Design review of a minibinder against a RelE/ParE family toxin

The target was a type II toxin-antitoxin system RelE/ParE family toxin, possibly a single domain of it.

Target sequence: MTYQVRYEREAQKALKKMDKFQAKVILNWIEKKLVGTDDPRRYGKGLTANKSGYWRYRVGAYRIIADISEQEVTILILSIGHRSEVYK

Starting binder: GPSGDELLLREAQRLLREVRRAAKSGEFMRRYRATLAAGGQSDDDDAADAAADDDDNDEAYLALIERIRRQ

Modelled complex:
């Protein structure tokens, strides 16, 4: 079972607005580690059980928030942002 | 013409194609690995993703998700 990756509107906006090299780094990481994976939880850390399916990945100083669905065999990228944006 | 959401999707897909092309470049890959290393992360970091960062702030991330989904 191999996962596909999809990007939610907020994640797409973030990629378009950020530094182009940094966006390429993040996308390269996703491409190498997530796209086509049979284990989407091999990297990163799960959030609390009250939000089942939510997962967090780290790429340099950036964090990726995803919703992992076994039913859709899909990693939905919800948010990509610099680690400092989490506390605002 | 296409909606704003369709335009954003097309831009992300275009950027992905550029990334696949760039990944064949030794220069890009050296910079990519250096960027990860500056954040304490390696290109092959199966064990390193278990390393401590600010991940004891799960509630902060859940609040961020809630805020994004409300907008």
């Amino acid at each position: 079972m191999t996962y596909q990756v999809r990007y939610e509107r907020e994640a797409q906006k973030a990629l378009k607005k950020m530094d182009k090299f940094q966006a390429k780094v993040i996308l390269n990481w996703i491409e190498k580690k997530l796209v086509g994976t049979d284990d989407p939880r091999r990297y990163g850390k799960g959030l609390t059980a009250n939000k089942s399916g939510y997962w967090r990945y780290r790429v340099g100083a950036y964090r990726i928030i995803a919703d992992i669905s076994e039913q859709e065999v899909t990693i939905l990228i919800l948010s990509i942002g610099h680690r400092s944006e989490v506390y605002k | 013409g296409p909606s704003g959401d369709e335009l954003l999707l097309r831009e992300a897909q275009r950027l992905l194609r550029e990334v696949r092309r760039a990944a064949k470049s030794g220069e890009f890959m050296r910079r990519y690995r250096a960027t990860l290393a500056a954040g304490g992360q390696s290109d092959d970091d199966d064990a390193a993703d278990a390393a401590a960062d600010d991940d004891d702030n799960d509630e902060a991330y859940l609040a961020l998700i809630e805020r994004i989904r409300r907008q």

All structures and changes in binding described here were computed predictions, and none was checked by experiment.

Round 1. Arg20Lys, Leu64Arg and Arg67Ala together ranked about level with the starting design, which remained the template. In the binder's first helix, Lys20 only grazed the target's Glu31, where arginine had formed a salt bridge. In the fourth helix, Arg64 gained a hydrogen bond to the target's Ser79, while position 67 made no lasting contact as either residue. The gain and loss may have cancelled, or both may have mattered little.

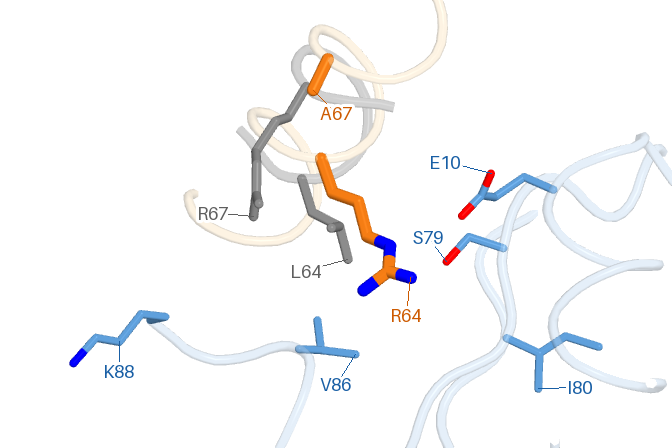
Leu64Arg and Arg67Ala near the target's Glu10, Ser79 and Val86, with old side chains in gray, new ones in orange and target residues in blue. In every panel, a dashed line is a polar contact in that particular model; only those that persist from model to model count as bonds in the text.

Round 2. Arg20Met, Tyr61Phe and Leu62Met ranked far lower and were dropped. Uncharged Met20 lost the salt bridge to the target's Glu31. In the fourth helix, Phe61 kept the target's Leu47, Arg56 and Ile65 but exchanged Arg63 and Val86 for Tyr87. Met62 merely brushed the target's Leu47, whereas leucine had rested against Leu47, Thr48 and Lys51. The binder's Thr35, Asn57 and Asp58 also lost packing, suggesting a widely loosened fit that could not be assigned to one substitution.

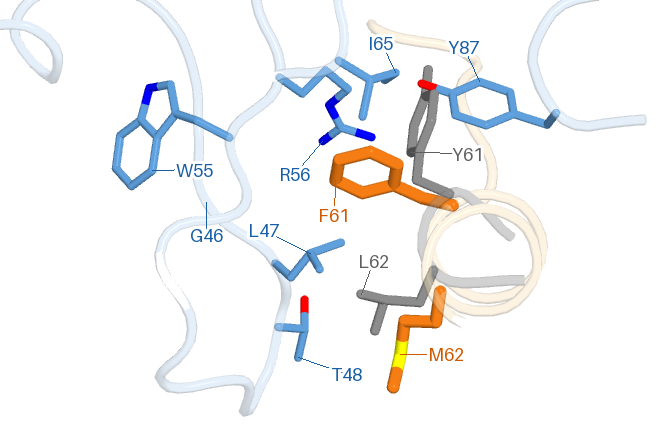
Tyr61Phe and Leu62Met beside the target's Leu47, Thr48, Arg56, Ile65 and Tyr87.

Round 3. The combination of Glu18Trp, Leu36Gln and Asp54Tyr ranked far below the template and was discarded. No reliable bound arrangement emerged. Previously, the binder's Glu18 had grazed the target's Lys24, Leu36 had lain against its Trp29, and Asp54 had paired with its Arg63. Removing acids near basic residues could have hurt, as could placing a polar group against an aromatic ring.

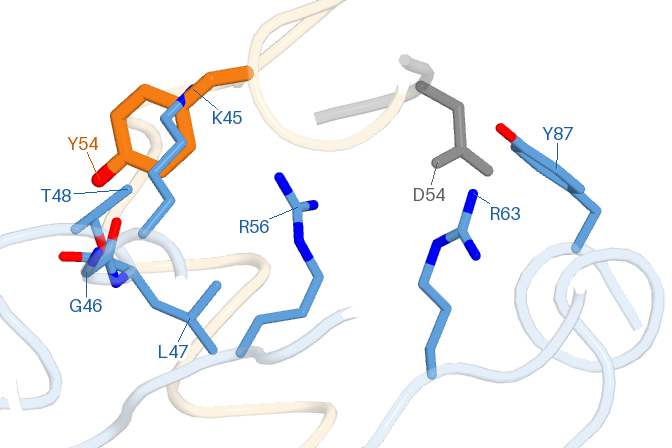
Asp54Tyr, with the variant laid onto the earlier design's pose, near the target's Leu47, Arg56, Arg63 and Tyr87.

Round 4. Asp46Pro left the ranking essentially unchanged and was not adopted. Aspartate at this position in the binder's third helix had no persistent partner, while the proline ring settled against the target's Arg42 and Tyr43. That added packing brought no clear predicted benefit by itself.

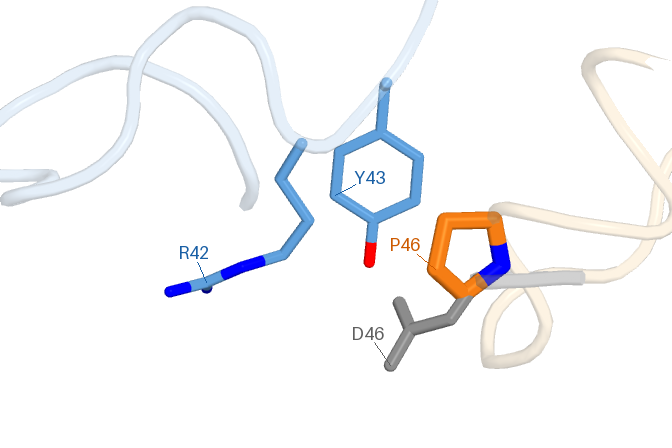
Asp46Pro beside the target's Arg42 and Tyr43.

Round 5. Glu11Trp, Asp46Pro and Asp49Phe ranked higher, and the variant became the template. In the first helix, Trp11 lay against the target's Leu15 and Lys16, where glutamate had only skimmed Lys16. Pro46 again met the target's Arg42 and Tyr43. Asp49 had hydrogen-bonded to the backbone of the target's Gly44; Phe49 held that residue through its own backbone and added packing against Trp29 and Tyr43. Since proline alone had changed little, the aromatic rings probably helped by covering nonpolar surface, although this round did not separate their effects.

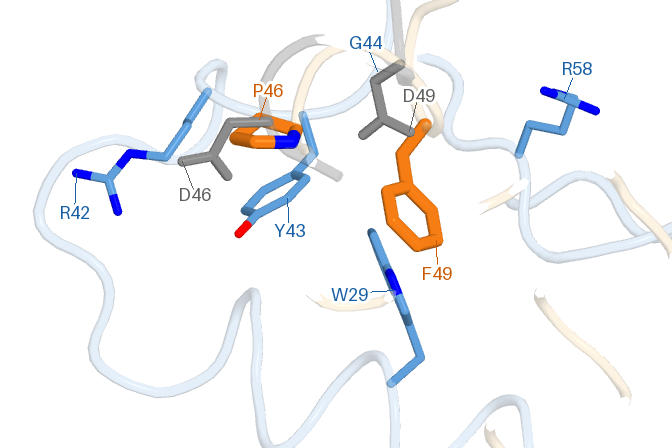
Asp49Phe and Asp46Pro with the target's Trp29, Arg42, Tyr43, Gly44 and Arg58.

Round 6. With Ala51Glu, the design ranked neither higher nor lower, so the template stood. Both side chains at this binder loop position made only glancing contact with the target's Arg58. An acid placed near an arginine did not, in this case, produce a salt bridge.

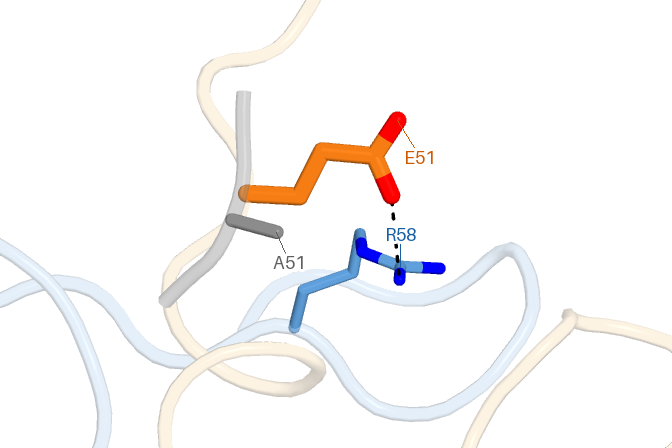
Ala51Glu near the target's Arg58.

Round 7. Phe28Ala ranked far lower and was rejected. The ring had extended from the binder's second helix to the target's Phe21, Lys24 and Asn28, and without it the complex could not be modelled with confidence. A methyl group cannot fill the same space, so this phenylalanine was probably an anchor against the target's helix.

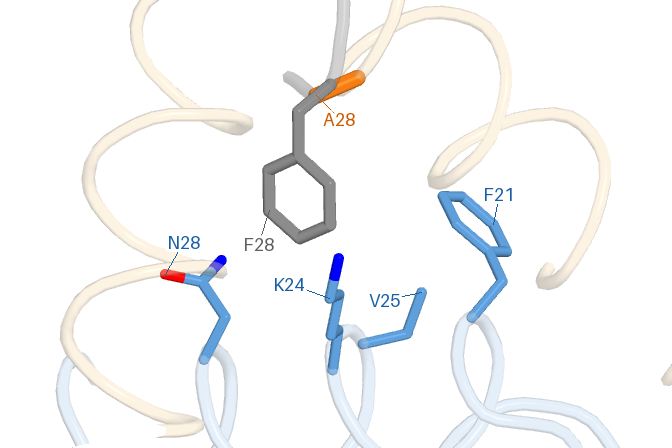
Phe28Ala facing the target's Phe21, Lys24, Val25 and Asn28.

Round 8. Arg31Ala ranked above the template and replaced it. Alanine preserved the second helix's contact with the target's Phe21, so the long side chain was not needed for it. Elsewhere, the binder's Asp43 gained packing with the target's Lys33 and Ala50 gained a backbone hydrogen bond with its Tyr43, while Gln41 and Ala48 each lost a contact with its Arg58. Removing a positive charge near a lysine-rich surface may have helped, as may alanine's preference for helices.

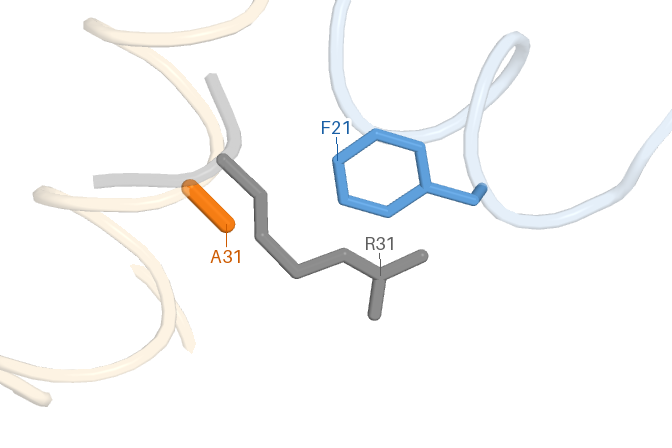
Arg31Ala beside the target's Phe21.

Round 9. Leu9Ile made no real difference to the ranking and was left out. In the binder's opening loop, either isomer only brushed the target's Gln12, which suggested that the branching of this side chain mattered little.

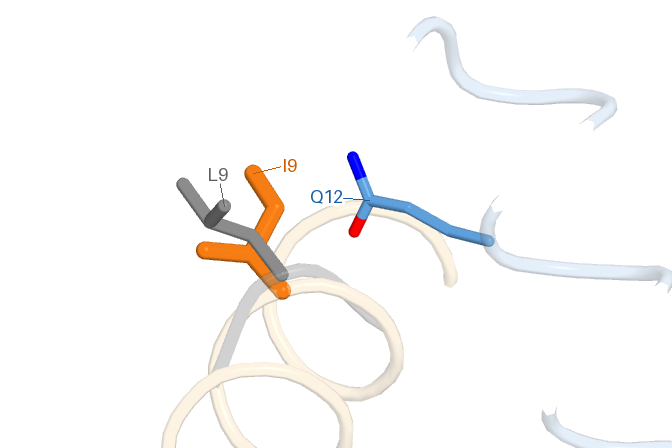
Leu9Ile near the target's Gln12.

Round 10. Asp54Pro ranked higher and was carried forward. By this stage the binder's Asp54 no longer held a stable target contact, and proline made none either. Backbone hydrogen bonds returned between the binder's Leu9 and the target's Gln12, and between its Ala48 and the target's Arg58, while the binder's Asp56 lost packing with the target's Arg56. Proline may have stiffened the loop before the fourth helix in a useful shape, since no direct contact explained the gain.

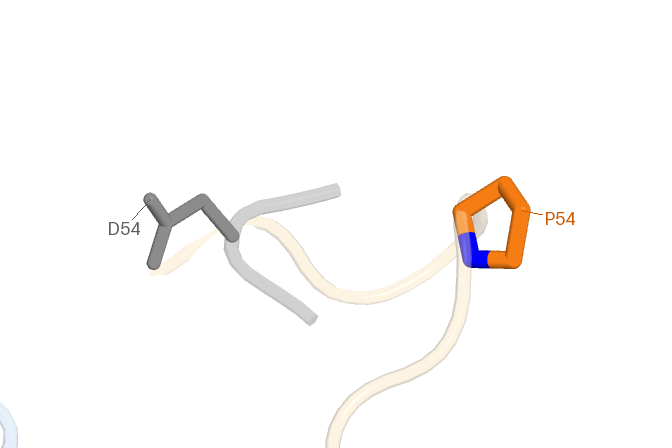
Asp54Pro, with the old binder laid onto the new pose and no target residue close enough to draw.

Round 11. The Leu64Thr variant ranked alongside the template and was not kept. Leucine had grazed the target's Ser79 and Val86, and threonine grazed Ser79 and Tyr87. Together with the arginine in round 1, this suggested a tolerant position at the edge of the interface.

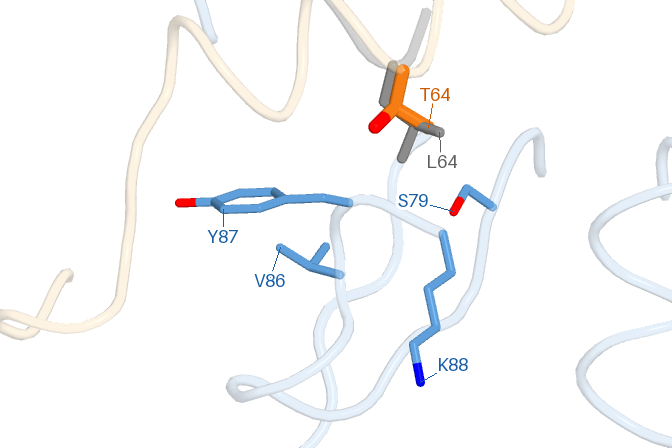
Leu64Thr near the target's Ser79, Val86, Tyr87 and Lys88.

Round 12. Glu6Gln did not move the ranking appreciably, and the template was retained. Neither residue in the binder's opening loop engaged the target consistently. A distant salt bridge between the binder's Asp53 and the target's Arg83 disappeared without evident cost.

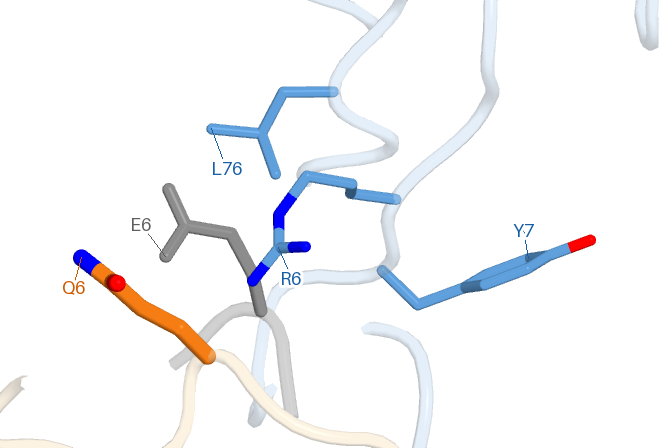
Glu6Gln near the target's Arg6, Tyr7 and Leu76.

Round 13. Glu18Lys, Ala31Ser and Leu62Arg ranked much lower and were set aside. The binder's Glu18 had by now formed salt bridges with the target's Lys20 and Lys24, and lysine lost them. Ser31 still met the target's Phe21, but Arg62 gave up leucine's packing on Leu47 and Thr48. The binder shifted, with Phe49 leaving the target's Trp29 and Leu36 moving against it. Added positive charge and lost nonpolar contact were both plausible causes, though neither was tested alone here.

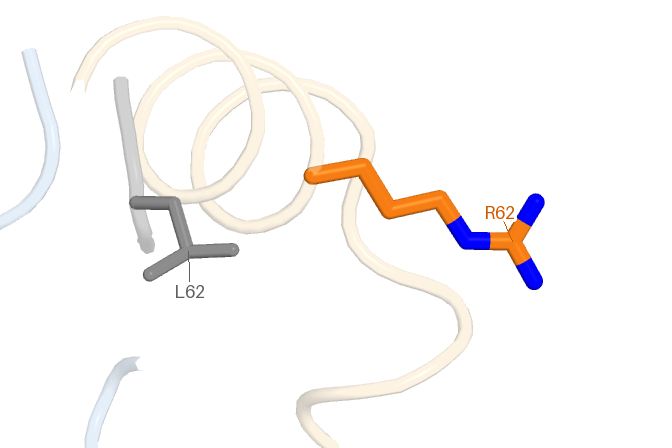
Leu62Arg, with the old binder laid onto the new pose and no target residue close enough to draw.

Round 14. Arg69Ile ranked far beneath the template and was not taken up. The variant had no dependable docked position. This arginine, at the end of the binder's fourth helix, had hydrogen-bonded to the target's Tyr54 in the starting design but only grazed it in the template. So light a contact did not explain so large a drop.

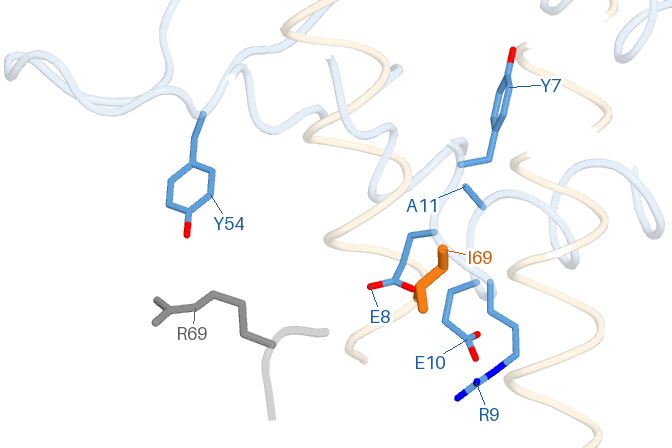
Arg69Ile, with the variant laid onto the earlier design's pose, near the target's Glu8, Arg9, Glu10 and Tyr54.

Round 15. For Leu7Phe the ranking stayed about the same, as did the choice of template. The larger ring found no regular partner from the opening loop, just as leucine had found none. The binder's nearby Asp5 lost its packing and salt bridge with the target's Arg9, apparently a dispensable pairing.

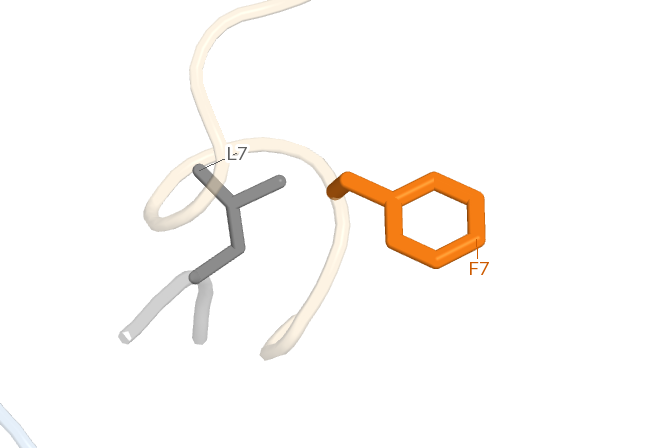
Leu7Phe, with the old binder laid onto the new pose and no target residue close enough to draw.

Round 16. Pro46Val ranked far lower, so proline stayed. The binder's Pro46 had rested on the target's Arg42 and Tyr43, whereas the valine variant could not be placed reliably. Lost packing was an incomplete explanation, because the earlier aspartate had done equally well without it. Valine's branched side chain may have suited the third helix poorly, or the later template may have come to depend on proline's rigidity.

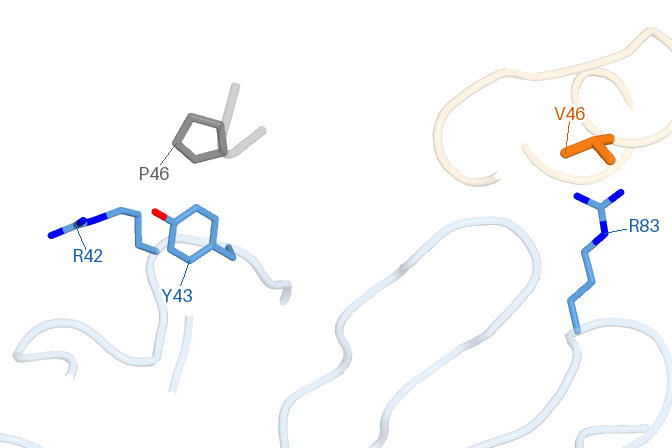
Pro46Val, with the variant laid onto the earlier design's pose, near the target's Arg42, Tyr43 and Arg83.

Round 17. Phe49Asp, a return to the starting residue, ranked lower and was not retained. Aspartate still touched the target's Tyr43 and made hydrogen bonds involving Gly44 and Arg56, but lost Trp29 and the backbone bond to Arg58. The binder's Leu36 moved against that tryptophan, while Leu9, Asp43 and Ala50 lost contacts. This isolated change supported a contribution from Phe49 in round 5, probably because its ring suited the target's aromatic pair better than a carboxylate did.

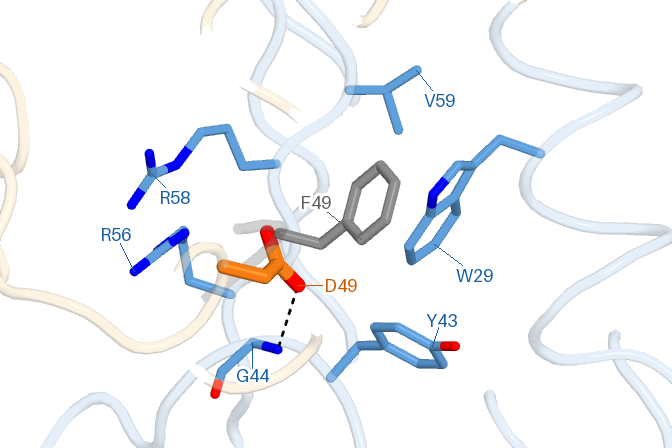
Phe49Asp among the target's Trp29, Tyr43, Gly44, Arg56 and Arg58.

The best design was the template from round 10, carrying Glu11Trp, Arg31Ala, Asp46Pro, Asp49Phe and Asp54Pro. It ranked far higher than the starting binder, and its interface was predicted with confidence.

Final binder: GPSGDELLLRWAQRLLREVRRAAKSGEFMRAYRATLAAGGQSDDDPAAFAAADPDDNDEAYLALIERIRRQ

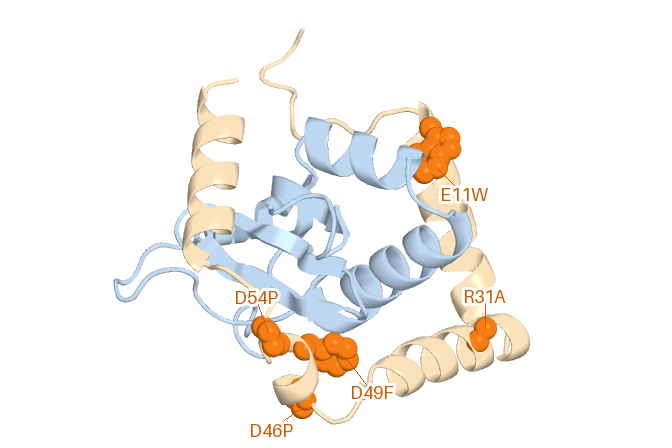
The whole final complex, with the target in pale blue, the binder in pale orange and side chains that differ from the start as orange spheres.

The predictions favored aromatic and aliphatic side chains along the target's helical face. Single substitutions supported binder Phe28 against the target's Phe21, Lys24 and Asn28, and binder Phe49 against its Trp29 and Tyr43. Binder Trp11, Leu15, Val19 and Tyr32 extended this packing, though their separate contributions were untested. On the target's strands and adjoining loop, binder Tyr61, Leu62, Ile65 and Ile68 covered a patch including Leu47, Ile65 and Leu78.

Around that packing, the models favored complementary charges: binder Glu18 by the target's Lys20 and Lys24, binder Arg20 by its Glu31, and acidic binder loop residues by its Lys33, Arg63 and Arg83. They also preferred alanine to arginine at binder position 31, proline at 54 and proline over valine at 46. Binder positions 6, 7, 9, 51 and 64 tolerated the replacements tried without gaining from them.

The predictions argued against shrinking the binder's Phe28, returning an acid to position 49, or placing valine at 46 or isoleucine at 69. Replacing its Glu18 or Leu62 also looked risky, although that evidence came only from combined substitutions.